# Fitting an antibody to an amidohydrolase, mutation by mutation

A tryptophan sits near the start of a helix in our target, just past a loop carrying a lysine, an aspartate and two glycines. The protein is a putative amidohydrolase (omega amidase) from Bacillota, and the binder is an antibody Fv.

Target sequence: MDKIKVAAVQMPTVADKMENVRAVKDYLDKLKDYKPDFVVLPEMFCCPYQTSNFPVYAEKDGGPVWTQLSEYARQYGIYLIGGSVPEKDDQGSVYNTSYIFDRQGKQTGKHRKVHLFDIDIIGGQNF

Starting design: VH: EVQLVESGGGLVQPGGSLRLSCAASEITFERKVLRWVRQAPGKGLEWVSDIYIKGASEYADSVKGRFSISRDNSKNTMYLQMSDLRAEDTAVYYCARTSDTNFYTFDVWGQGTTVTVSS VL: DIQMTQSPASLSASVGDRVTISCQASQDISDDLNWYQHKPGRAPKLLIFDAKKLHTGVPSRFSGSGSGTHFTLTISSLQPEDIATYYCLQARVFPSTFGGGTKVEIK

All structures and binding outcomes here are computational estimates, and none has been measured. Residues are numbered sequentially along each chain, not by an antibody scheme. Each candidate is built on the current lead and compared with it.

## 1. Heavy-chain 31 and light-chain 93

What do two conservative mutations, heavy-chain R31->K and light-chain V93->I, do? The arginine hydrogen-bonds to target S70 and forms a salt bridge with E71, while the valine rests on target V56.

The candidate comes out far behind in the prediction. It has no reliable pose, so contacts cannot explain why.

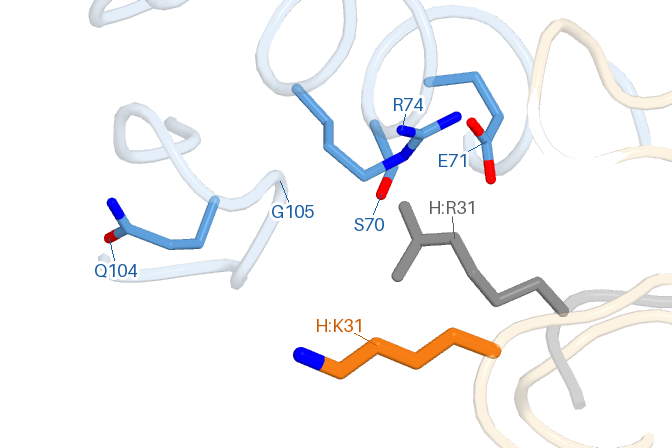
Heavy-chain R31->K beside target S70, E71 and R74, with the old side chain gray, the new one orange and the target blue. Only one of the repeated predictions is pictured each time, with dashes for its possible hydrogen bonds; the description keeps to bonds found in a majority of the models.

## 2. Light-chain 31 and 32

Both of these CDR-L1 aspartates lie near target D16. What if light-chain D31->S and D32->N neutralize them?

This is expected to enhance affinity, and the candidate becomes the current lead. The asparagine hydrogen-bonds to target D16 and touches M18, while the serine only grazes D16. Replacing charge repulsion with a hydrogen bond probably helps, though neither mutation is tested alone.

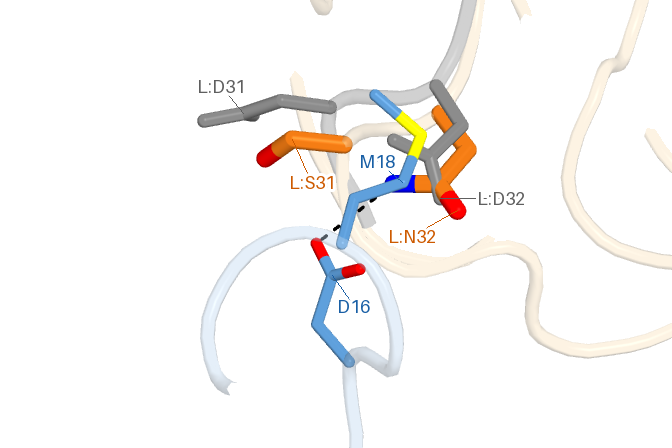
Light-chain D31->S and D32->N near target D16 and M18.

## 3. Heavy-chain 57 and 104

How do heavy-chain S57->P and Y104->F fare? The serine makes a backbone hydrogen bond with target K60. The tyrosine lies against target K17, M18 and P64 and hydrogen-bonds to E59.

The pair is far inferior by the score, with no dependable pose. Proline may disturb the backbone bond, and phenylalanine lacks the tyrosine's hydroxyl, but their effects cannot be separated here.

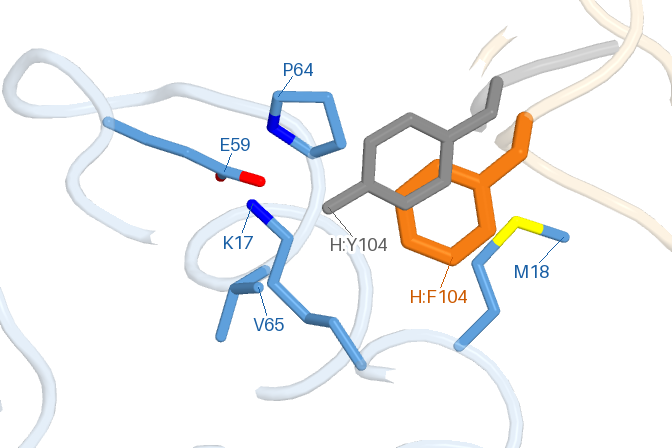
Heavy-chain Y104->F, laid onto the earlier pose, near target M18, E59 and P64.

## 4. Heavy-chain 52 and 58

Heavy-chain Y52 covers target K60, G62, G63 and P64, and heavy-chain E58 forms salt bridges with target K60 and K88. What follows from Y52->K and E58->D?

They are expected to reduce affinity sharply, and no clear pose emerges. Lysine may be a poor substitute for a flat ring on this loop, and the shorter aspartate may not reach its partners.

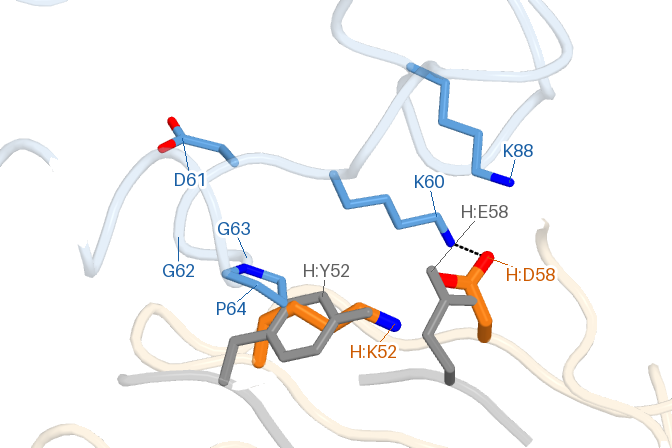
Heavy-chain Y52->K and E58->D with target K60, G62, P64 and K88.

## 5. Heavy-chain 101, 102 and 104

What about heavy-chain T101->S, N102->S and Y104->F, all in CDR-H3? The threonine brushes target Q68, the asparagine brushes M18 and R22, and the tyrosine meets K17, M18, E59 and P64.

The candidate comes out behind in the prediction. Neither serine holds a contact, and phenylalanine keeps target M18 and P64 but loses K17 and E59. CDR-H2 also loses some packing on target K60. These losses may outweigh gains elsewhere.

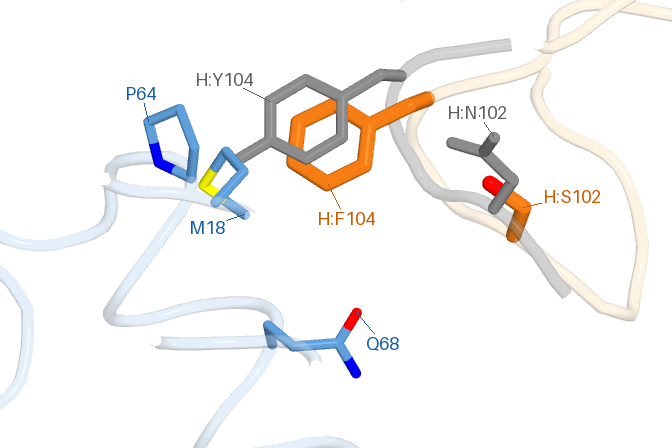
Heavy-chain Y104->F and N102->S near target M18, P64 and Q68, with the old binder laid onto the new pose.

## 6. Heavy-chain 58 and light-chain 93

Heavy-chain E58 pairs with target K60 and K88, while light-chain V93 now only skims target V56. What happens with E58->K and V93->W?

The candidate is far inferior by the score and cannot be placed with confidence. A lysine facing target lysines is probably repelled, although the bulky tryptophan could also be responsible.

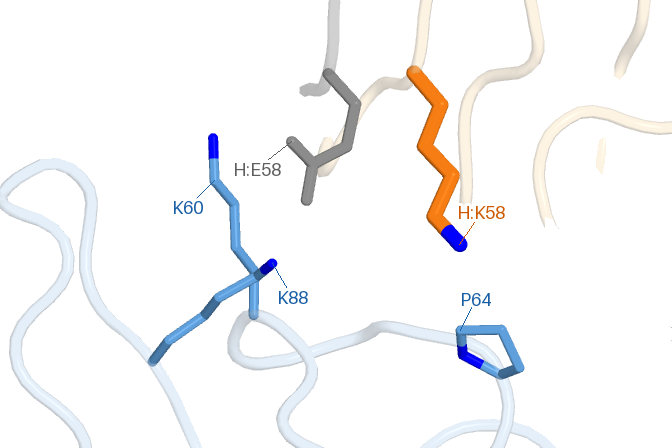
Heavy-chain E58->K near target K60, P64 and K88.

## 7. Heavy-chain 52 and 104

What comes of replacing two tyrosines through heavy-chain Y52->K and Y104->V? The first lies along the target's glycine loop, the second reaches target M18 and E59, and both touch P64.

Predicted affinity drops steeply, with no trustworthy pose. Both candidates carrying Y52->K fare badly, which suggests, without proving, that this ring matters.

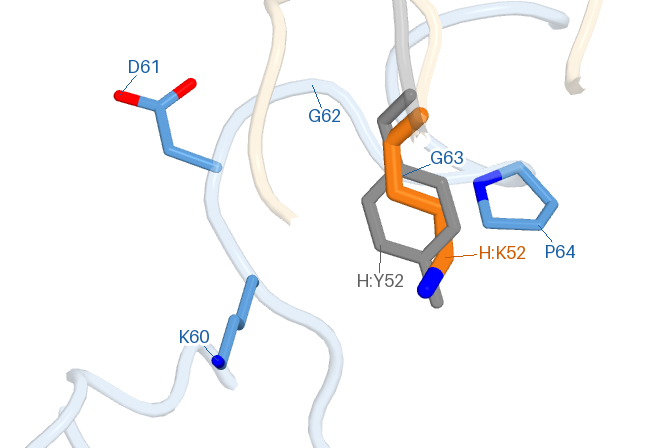
Heavy-chain Y52->K, laid onto the earlier pose, beside target K60 through P64.

## 8. Heavy-chain 52, 54 and 101

How does the site respond to heavy-chain Y52->H, K54->W and T101->N? The tyrosine covers the target's glycine loop and the threonine grazes its Q68. The lysine lies on target G62 and W66, forms a salt bridge with D61 and hydrogen-bonds to Q107.

The candidate falls far behind in the prediction, and its pose is uncertain. Tryptophan cannot replace the salt bridge, which is one plausible cause among several.

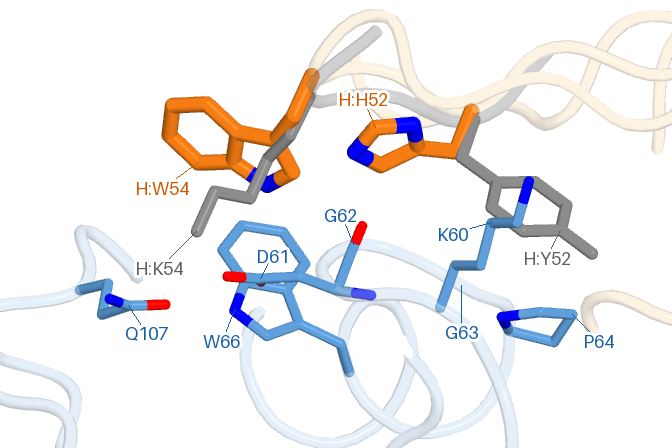
Heavy-chain K54->W and Y52->H, laid onto the earlier pose, near target D61, P64, W66 and Q107.

## 9. Heavy-chain 56 and 101, light-chain 92

What do heavy-chain A56->T and T101->S do alongside light-chain R92->K? The alanine touches target K60, the threonine skims Q68, and the arginine hydrogen-bonds to target Y57 and the A15 backbone.

The candidate is superior by the score, and all three mutations pass into the current lead. Heavy-chain T56 meets target K60 and G62 and hydrogen-bonds to the D61 backbone. That added grip may offset the loss of the arginine's bonds, some heavy-chain Y52 packing and the salt bridge to target K88. The new serine and lysine make little or no contact.

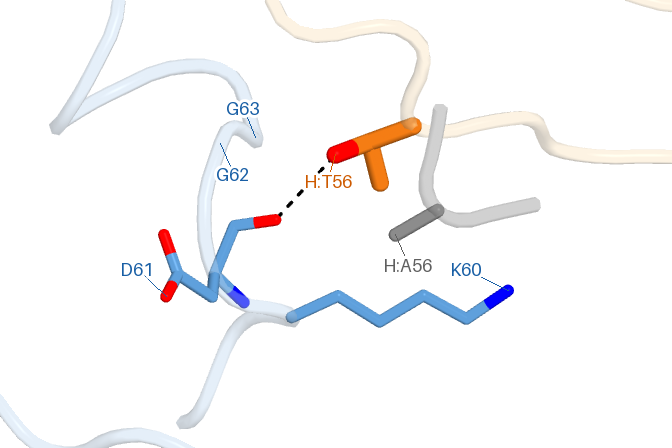
Heavy-chain A56->T beside target K60, D61 and G62.

## 10. Heavy-chain 103 and 104

Heavy-chain F103 rests on target T67, Q68 and E71, and heavy-chain Y104 now touches only target M18. Where do F103->R and Y104->I leave things?

The prediction is about level, so the current lead stays. Arginine gains a salt bridge with target E71 but sits near the positive R74, and these effects may cancel. Isoleucine keeps the M18 contact.

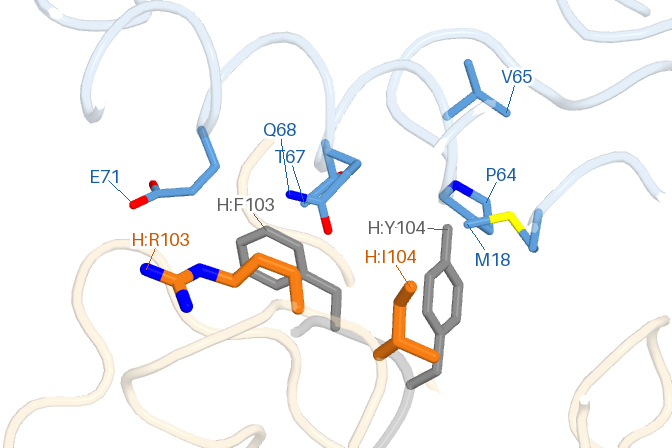
Heavy-chain F103->R and Y104->I with target M18, T67, Q68 and E71.

## 11. Heavy-chain 31 and 103, light-chain 94

What is the effect of heavy-chain R31->L and F103->L with light-chain F94->W? The arginine engages target S70, E71 and R74, the heavy-chain ring lies on the same helix, and the light-chain ring grazes target P64.

The set is expected to reduce affinity. Heavy-chain L103 and the tryptophan both reach target P64, but heavy-chain L31 keeps only R74. Losing the arginine's polar bonds is a likely cost.

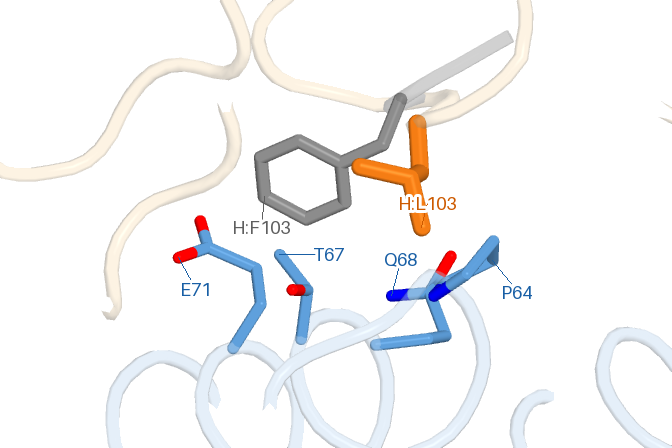
Heavy-chain F103->L near target P64, T67, Q68 and E71.

## 12. Heavy-chain 53, 54 and 104

How do heavy-chain I53->A, K54->L and Y104->W compare? The isoleucine touches target W66 and T67, the lysine bonds to D61 and Q107, and the tyrosine meets M18.

They come out far behind in the prediction. Alanine and leucine still touch target W66, and tryptophan adds P64, but the bonds to D61 and Q107 vanish, as does the backbone bond to K60. New contacts elsewhere apparently cannot compensate.

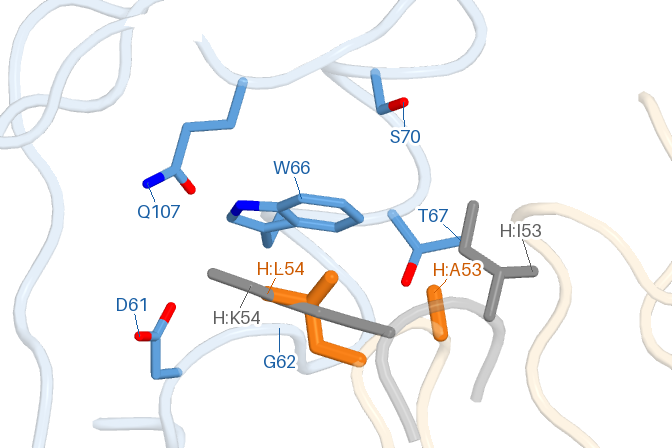
Heavy-chain K54->L and I53->A with target D61, W66, T67 and Q107.

## 13. Heavy-chain 53 and 104

With heavy-chain I53 on target W66 and T67, and heavy-chain Y104 on target M18, what do I53->P and Y104->F bring?

This candidate comes out ahead in the prediction and becomes the current lead. Proline keeps target T67, while phenylalanine spans M18, P64 and Q68. Unlike in candidates 3 and 5, the tyrosine has no bond to target E59 left to lose, which may make the swap cheaper. Proline may also help by stiffening CDR-H2.

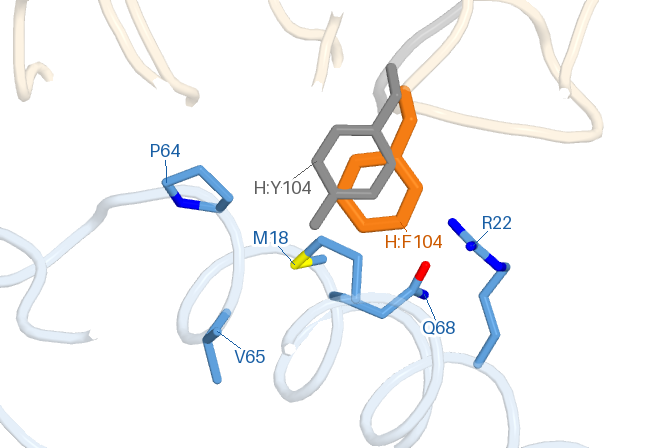
Heavy-chain Y104->F near target M18, P64 and Q68.

## 14. Heavy-chain 31 and 58

Heavy-chain R31 and E58 form salt bridges with target E71 and K60, respectively. What if R31->W and E58->Q remove both charges?

The result is far inferior by the score. Tryptophan only leans on target R74, glutamine holds no contact, and the backbone bond to target K60 disappears. The missing charge pairs probably explain much of the drop.

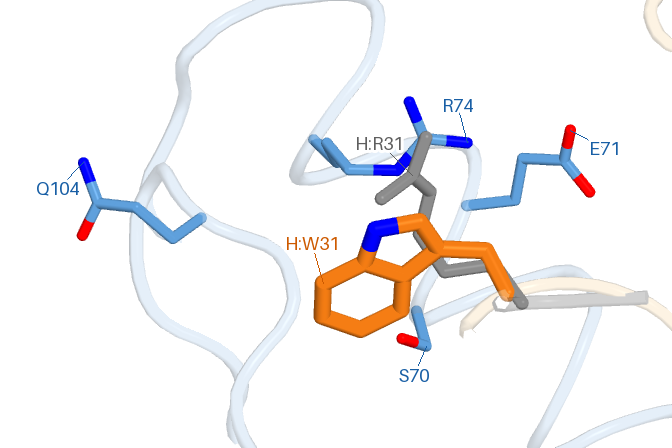
Heavy-chain R31->W beside target S70, E71 and R74.

## 15. Heavy-chain 102 and light-chain 91

What do heavy-chain N102->S and light-chain A91->S change, at positions with no lasting target contact?

Predicted affinity is essentially unchanged, and the current lead stays. Neither serine engages the target.

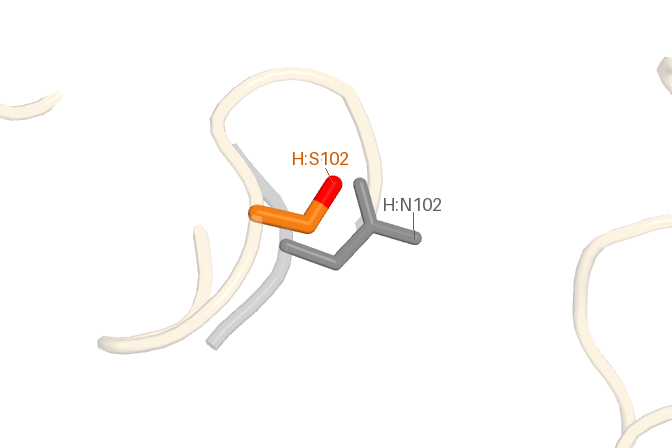
Heavy-chain N102->S, with no target residue close enough to draw.

## What this target wants

Candidate 13 is the best overall, far ahead of the start in the prediction. It carries heavy-chain I53->P, A56->T, T101->S and Y104->F, plus light-chain D31->S, D32->N and R92->K.

Final design: VH: EVQLVESGGGLVQPGGSLRLSCAASEITFERKVLRWVRQAPGKGLEWVSDIYPKGTSEYADSVKGRFSISRDNSKNTMYLQMSDLRAEDTAVYYCARTSDSNFFTFDVWGQGTTVTVSS VL: DIQMTQSPASLSASVGDRVTISCQASQDISSNLNWYQHKPGRAPKLLIFDAKKLHTGVPSRFSGSGSGTHFTLTISSLQPEDIATYYCLQAKVFPSTFGGGTKVEIK

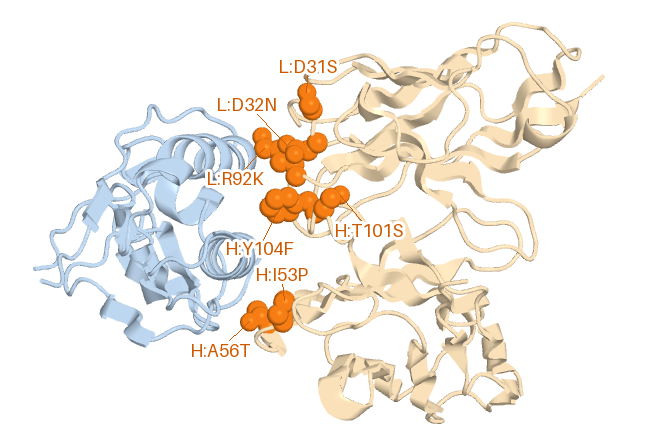
The final complex, with the target pale blue, the binder pale orange and the mutated side chains as orange spheres.

The predictions favor matched charges: heavy-chain R31, K54 and E58 opposite target E71, D61 and K60. Along the target's glycine loop, they favor a ring at heavy-chain 52, a small hydrogen-bonding residue at 56 and an intact backbone bond at 57. Heavy-chain 104 suits a hydrophobic side chain against target M18, while 103 appears more tolerant. Near target D16, neutral polar residues at light-chain 31 and 32 are preferred.

Because the mutations come in groups, each preference is an inference. On that footing, the predictions argue against acids beside target D16, lysine at heavy-chain 52 or 58, proline at heavy-chain 57, and trading salt bridges for hydrophobic bulk.